Designing a nanobody against a bacterial FMN reductase-like protein

The target is a bacterial NADPH-dependent FMN reductase-like domain-containing protein: MKKKVVGICGSTRKNETDFAVQHALKILGEEYDCETFYYTVRGKKINPCIHCNQCIKKELTYCPLYEDDDMMPLYEKVFNADVIILGSPVFGMGMTPQLSAVLSRFRPNYILIRDNPNAFYDKLGAAIAVGGTRNGGQEIAITSMHGFFHTNGIIPIGASLGIYAGASIWSQDKTPFDETVDPQCIKNLEVLTRKVGETLKLISK

The starting nanobody, numbered sequentially like the target, is: DVQLVESGGGLVQPGGSLRLSCAASESIVKKSAMAWYRQGPGEQRELVAVITISGTPYYADSVKGRFTISRDNAKNMVYLLMSNLRPEDTAVYYCNRFFLGPWGQGTQVTVSS

Backbone model:
């Protein structure tokens, strides 16, 4: 069976974040023979979790409060994923509220992990942050996205020099990504992504 | 073990309709969100539709407006009514609990002129 990768883009616009997440998925699909799934918050209705615990009380693997919003396909995609790629522009030194809403809606993961403690144990995660300035809080947003990995027992992947905890990208609100972005940002994203792919190979034995 | 039996597939012309049926154990249908999946030739299995315990449906974009998922808890049945079928809908269709295995044999749907 092919390894499965889900990429979640937290940008409300089709820009560098969208391209960066899809570029990572392209590499994992083409170079590591992964099945990829792309999800964008753009054009989606996602209600944030209100901590009512109805999913836990009713022992459900989905949120019963907001059954009809656009969260439904993500429960399955994240549960079955071997890799989770999160990408966000920097909003106020963190991820977008839209991505935060998506991540908060995985409160039913409590039920999945309770019933199978190993459900998320060997999943890999990687984070991409796009800032409007060179030093615009990308590392802080990356760290906030890593919070999702830690809470669910997902293994966060970093790389060495110049990359560290995730892919930091400087945006000028220009597209396409491959024609307008500093080549070093592209290289760093690709190094991180290949580290994920190589790690998949190591743990698949 | 979860026991699920899919049926109702067949050969149909483009624009035609089929109703797929899924018979499952009482404890599964009444206590779980149920889903239909499909796997086309050379493709990975993909989610088609979900129906929650309360009866709220979700549909993949590719089938929205054409397919209808429903459940009959008294009969322990889940259904997929497929309308305005296209050649792209050709696949083996599987019923299961939402994103939980194991998988049955499925039922073949072929849309061909």
């Amino acid at each position: 069976m092919k390894k499965k990768v889900v990429g979640i883009c937290g940008s409300t616009r089709k820009n560098e974040t969208d391209f960066a997440v899809q570029h990572a998925l392209k590499i994992l699909g083409e170079e590591y023979d992964c099945e990829t799934f792309y999800y964008t918050v753009r054009g989606k209705k996602i209600n944030p979790c209100i901590h009512c615990n109805q999913c836990i009380k009713k022992e459900l693997t989905y949120c019963p409060l907001y059954e009809d919003d656009d969260m439904m396909p993500l429960y399955e995609k994240v549960f079955n994923a071997d890799v989770i790629i999160l990408g966000s522009p920097v909003f106020g030194m963190g991820m977008t509220p839209q991505l935060s809403a998506v991540l908060s809606r995985f409160r039913p993961n409590y039920i999945l992990i309770r019933d199978n403690p190993n459900a998320f144990y060997d999943k890999l995660g990687a984070a991409i942050a796009v800032g409007g300035t060179r030093n615009g809080g990308q590392e802080i947003a990356i760290t906030s996205m890593h919070g999702f990995f830690h809470t669910n027992g997902i293994i966060p992947i970093g790389a060495s020099l110049g990359i560290y905890a995730g892919a930091s990208i400087w945006s000028q609100d220009k597209t396409p990504f491959d024609e307008t972005v500093d080549p070093q940002c592209i290289k760093n994203l690709e190094v991180l992504t290949r580290k994920v792919g190589e790690t998949l190979k190591l743990i698949s034995k | 073990d979860v026991q699920l039996v899919e049926s109702g597939g067949g050969l149909v012309q483009p624009g035609g309709s089929l109703r797929l049926s899924c018979a499952a154990s009482e404890s599964i249908v009444k206590k779980s969100a149920m889903a239909w999946y499909r796997q086309g030739p050379g493709e990975q299995r993909e989610l088609v539709a979900v129906i929650t315990i309360s009866g709220t449906p979700y549909y993949a974009d590719s089938v929205k407006g054409r397919f209808t998922i429903s459940r009959d808890n008294a009969k322990n049945m889940v259904y997929l009514l497929m309308s305005n079928l296209r050649p792209e809908d050709t696949a083996v269709y599987y019923c299961n609990r939402f994103f939980l295995g194991p998988w049955g044999q499925g039922t073949q749907v072929t849309v061909s002129s």

All structures and binding outcomes here are computed predictions, with no experiment behind them.

Q: What does F98I do in the binder's CDR3?

A: Predicted affinity is far lower than for the starting design, which remains the reference. F98 lies against target helix residues M72, Y75 and E76, whereas the mutant cannot be placed reliably. A shorter, branched side chain probably cannot replace the broad ring.

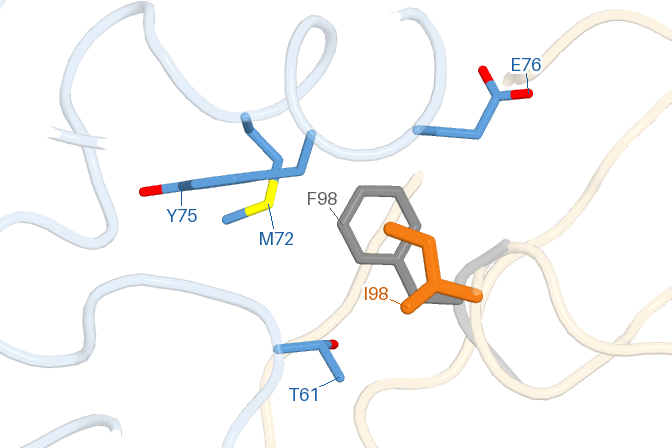
F98I laid onto the earlier pose near target M72, Y75 and E76, with the old side chain gray, the new orange and the target blue. In every panel, a dashed line is a polar contact in that particular model; a bond that most other predictions lack is treated as absent in the text.

Q: How does I53L/Y58H fare in CDR2?

A: The pair is computed to be favorable and becomes the reference. Position 53 keeps its backbone hydrogen bond to target Y62. Y58 rested on target M72 and P73; the smaller H58 touches D68 and M72 and hydrogen-bonds to the E67 backbone. Binder framework residue Q44 also bonds to target E35. Neither change can be credited alone.

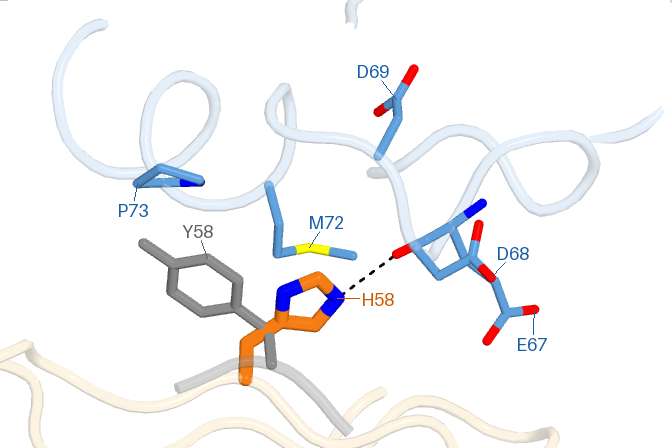
Y58H beside target E67, D68, M72 and P73.

Q: What happens with A33R/F98W, in CDR1 and CDR3?

A: This mutant is predicted to be strongly deleterious. Binder A33 sat against target Y62, and F98 against the helix, but no dependable binding mode remains. Both side chains grow, so crowding at either position is plausible.

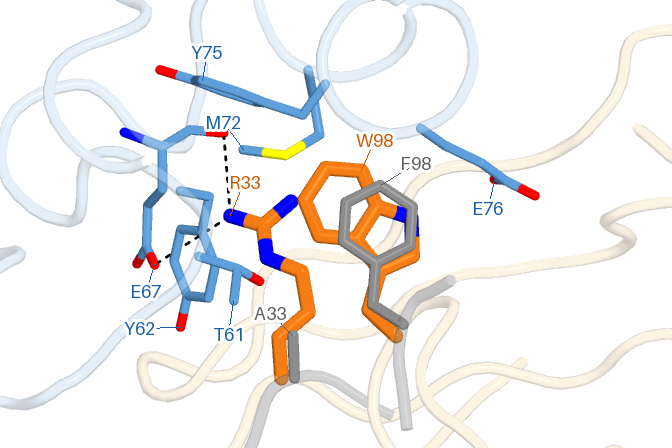
A33R and F98W among target Y62, E67, M72, Y75 and E76.

Q: And T52W/F98W/F99S?

A: Predicted affinity is much lower, and the binder's position is uncertain. In CDR2, T52 touched target Y62 and hydrogen-bonded to E67, while F99 covered target T61, Y75, E76, F79 and L112. Losing a small hydroxyl group at one site or a large hydrophobic group at the other could hurt, but the three changes cannot be separated.

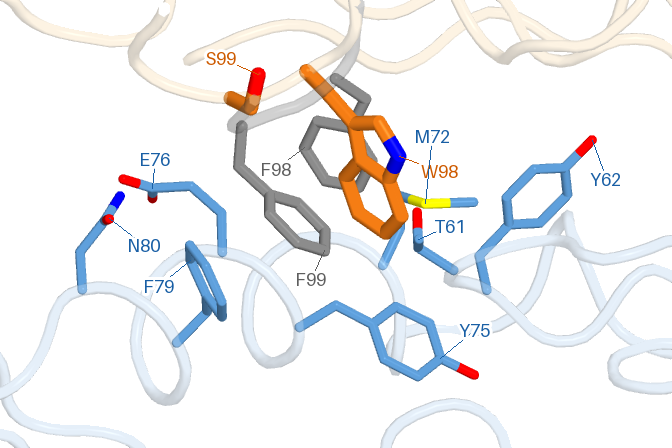
F98W and F99S laid onto the earlier pose near target Y75, E76 and F79.

Q: What about K31I/S54Y/T56N, across CDR1 and CDR2?

A: The combination is computed to be unfavorable. Position 31 only grazes target L60 either way. Y54 leans on target E67 and makes a backbone hydrogen bond in place of serine's bond, while N56 still bonds to E67 but loses D68. Binder F98 gains target Y62, but the Q44 bond and binder L100's contact with target F79 disappear. No single cause stands out.

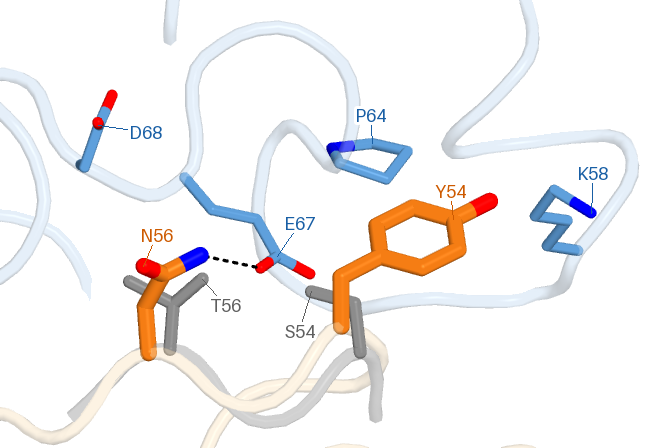
S54Y and T56N near target E67 and D68.

Q: What does F98V do?

A: It is predicted to be severely deleterious, leaving no trustworthy complex. Like isoleucine, valine branches near the backbone and probably cannot span target M72, Y75 and E76 as the ring does.

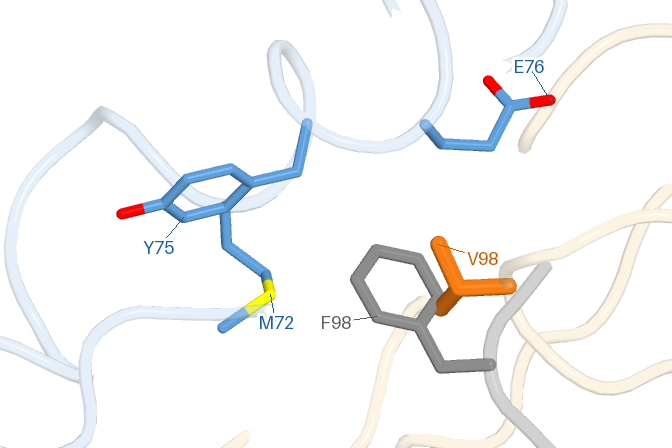
F98V facing target M72, Y75 and E76.

Q: What comes of the reversal H58Y?

A: It is predicted to be neutral, so H58 stays. Tyrosine gives up the bond to the target E67 backbone and the D68 contact, returning to M72 and P73. Either ring seems to serve, so histidine's bond alone is unlikely to explain the earlier gain.

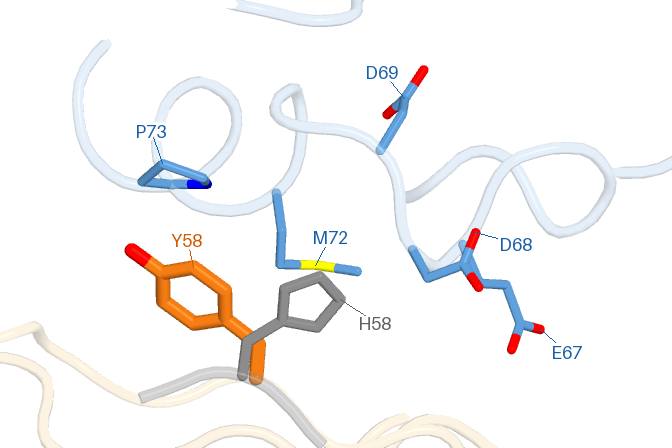
H58Y beside target E67, D68, M72 and P73.

Q: How does A33M fare in CDR1?

A: Predicted affinity falls sharply. Alanine's methyl group touched target Y62, but with methionine the binder finds no convincing placement. There is probably too little room for a long side chain, even a flexible, nonpolar one.

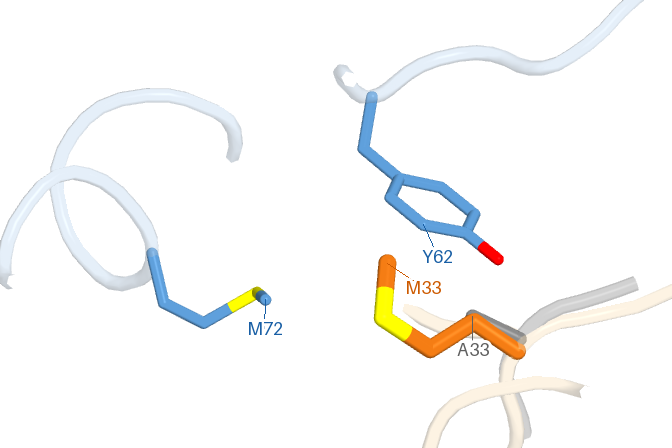
A33M near target Y62 and M72.

Q: What is the effect of L53P/P57T in CDR2?

A: Predicted affinity is essentially unchanged, and the reference stands. Proline, which has no backbone NH, loses the bond to target Y62, and position 57 makes no lasting contact either way. Elsewhere, binder F98 gains target Y62, L100 moves from target F79 to T61, and Q44 trades target E35 for the K2 backbone. These shifts may offset the loss.

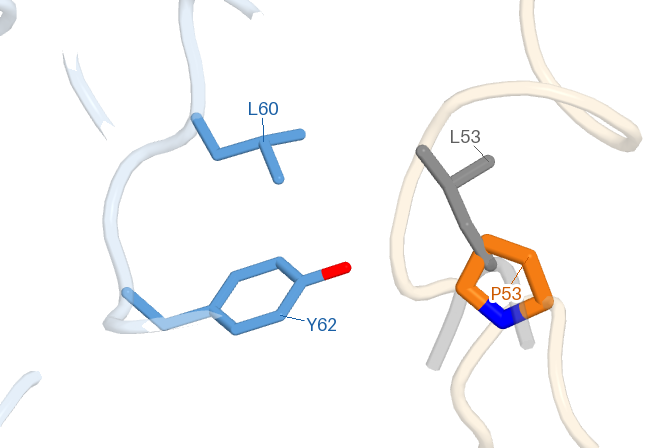
L53P near target L60 and Y62.

Q: What does F99L do in CDR3?

A: The change is predicted to be beneficial and enters the reference. Leucine meets the same target residues as phenylalanine: T61, Y75, E76, F79 and L112. In the framework, Q44 leaves target E35 to bond with K4 and the K2 backbone, and L47 reaches target E76, though T56 and H58 lose some contact with target E67 and D68. A smaller hydrophobic group may let the binder settle more comfortably.

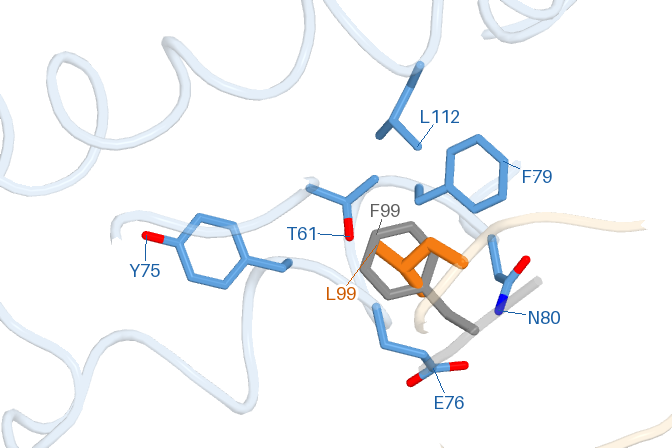
F99L among target T61, Y75, E76, F79 and L112.

Q: How about S32R/T52N/L53V, across CDR1 and CDR2?

A: This mutant is computed to be highly unfavorable. Where S32 only brushed target L60, R32 forms a salt bridge with E59 and bonds to the K58 backbone. N52 keeps threonine's contacts, and V53 adds target L60. However, binder T56 and H58 lose their bonds to target E67, and Q44 its bond to K4. The new contacts may come at the expense of the established ones.

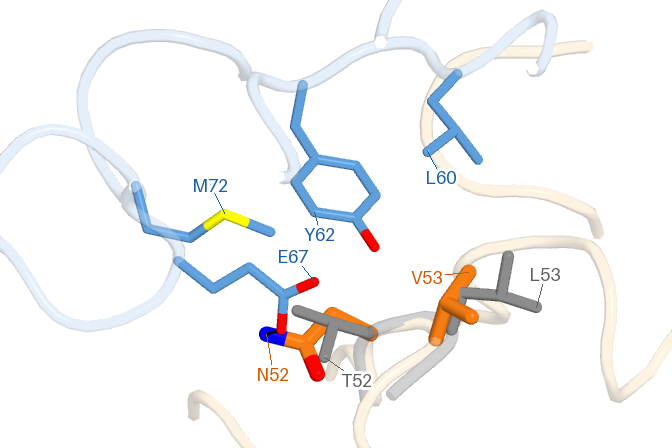
T52N and L53V near target L60, Y62 and E67.

Q: What happens with A33T?

A: Predicted affinity is far lower. Threonine keeps alanine's contact with target Y62 and adds a hydrogen bond, so the contacts do not explain the drop. Together with methionine, it suggests that extra bulk is costly here.

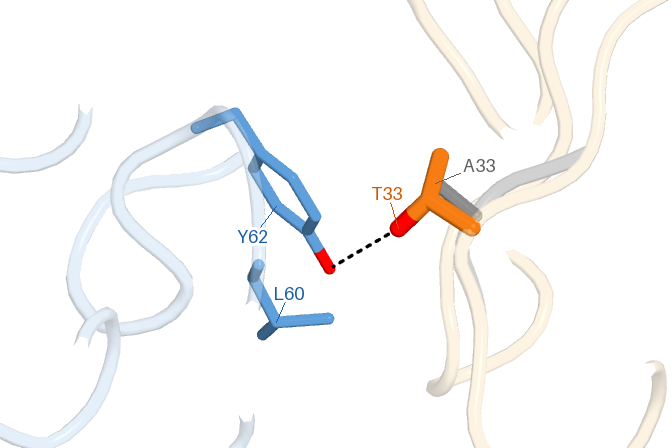
A33T near target L60 and Y62.

Q: What does L100M do in CDR3?

A: It is predicted to be neutral and is not kept. Both side chains touch target T61, and binder Q44 loses its bond to the K2 backbone. Either nonpolar residue appears adequate.

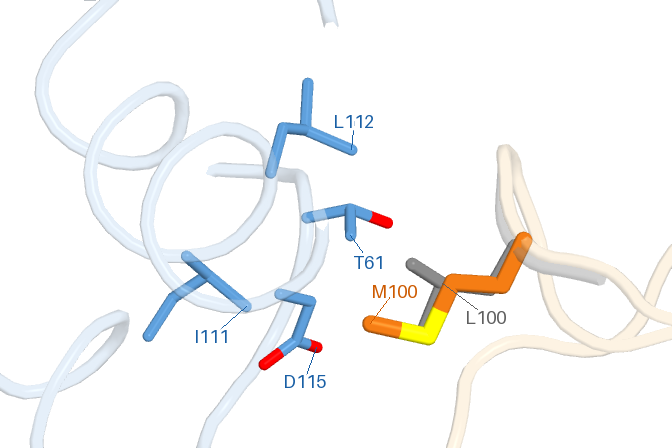
L100M near target T61, I111, L112 and D115.

Q: How does F98W fare by itself?

A: Predicted affinity is about the same, and F98 stays. Tryptophan preserves the backbone bond to target T61 and the contacts with Y62, M72, Y75 and E76, although binder L99 loses target L112 and Q44 loses K4. The site seems to accept either aromatic. That points toward the other changes in the earlier tryptophan mutants, though those still carried a different CDR3 background.

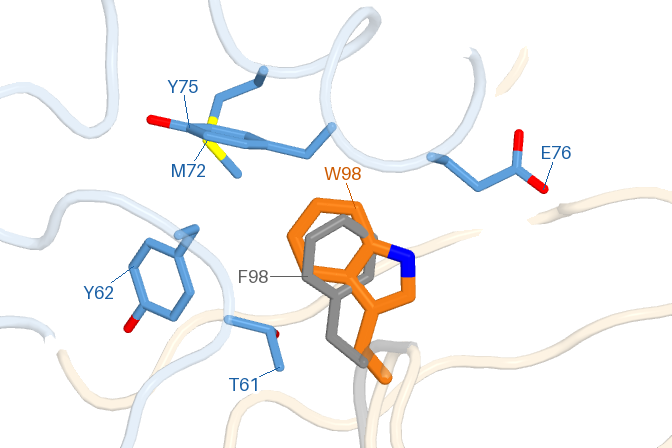
F98W among target T61, Y62, M72, Y75 and E76.

Q: And A33G?

A: The change is computed to be favorable and is carried forward. Alanine pressed against target Y62, while glycine only skims L60 and Y62. As every larger residue tried here fared badly, extra room or backbone freedom probably matters more than contact.

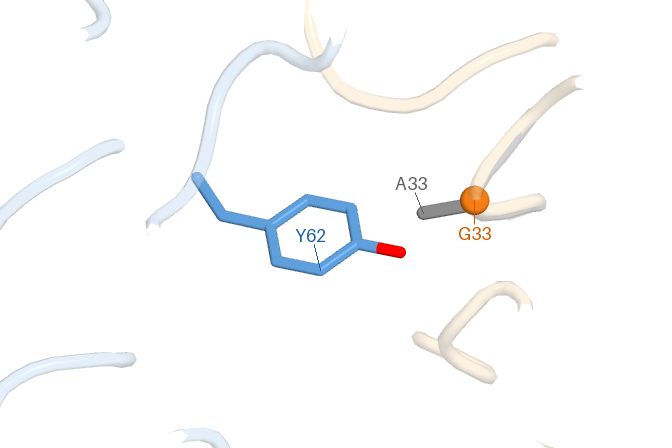
A33G beside target Y62.

Q: What does S32N/T56I/P57A do across CDR1 and CDR2?

A: Predicted affinity is higher, and this mutant becomes the reference. I56 replaces threonine's hydrogen bond to target E67 with contact along E67 and D68, while binder T52, S54 and H58 still bond to E67. N32 lightly brushes target E59 as well as L60, and position 57 still has no steady partner. Isoleucine may cover the acidic residues' carbon atoms well, but its share of the gain is unknown.

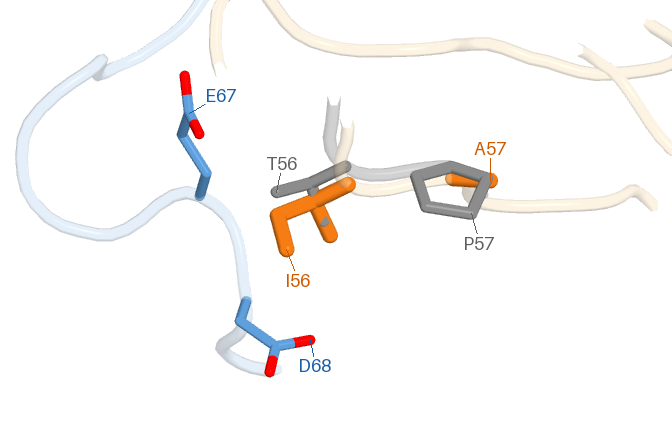
T56I and P57A near target E67 and D68.

The best design overall combines S32N/A33G/I53L/T56I/P57A/Y58H/F99L, with a confidently modelled interface and far higher predicted affinity than the start: DVQLVESGGGLVQPGGSLRLSCAASESIVKKNGMAWYRQGPGEQRELVAVITLSGIAHYADSVKGRFTISRDNAKNMVYLLMSNLRPEDTAVYYCNRFLLGPWGQGTQVTVSS

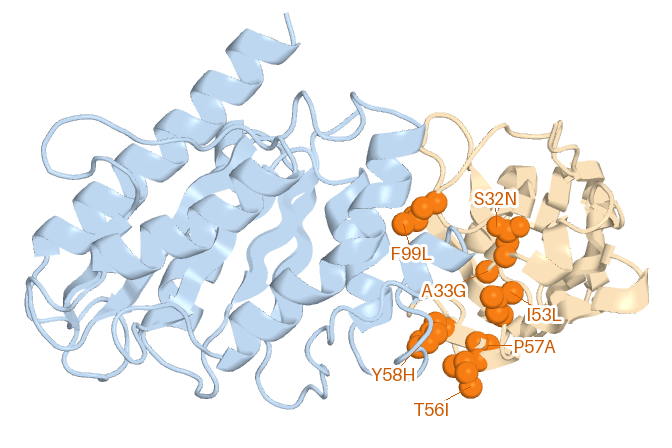
The final complex, with the target pale blue, the binder pale orange and side chains that differ from the start as orange spheres.

For this target, the predictions favor a hydrophobic CDR3 against the surface formed by target M72, Y75, E76, F79 and L112. Binder position 98 needs an aromatic ring, with isoleucine and valine to be avoided. Leucine is preferred to phenylalanine at 99, and leucine or methionine serves at 100.

Around target E67, the favored CDR2 offers hydrogen bonds from small polar residues at 52 and 54, with histidine or tyrosine at 58 and room for isoleucine at 56. Framework Q44 and L47 extend the modelled interface to target K4 and E76. Facing target Y62, binder position 33 does best as glycine, and anything larger than alanine is best avoided, even when it offers a new hydrogen bond.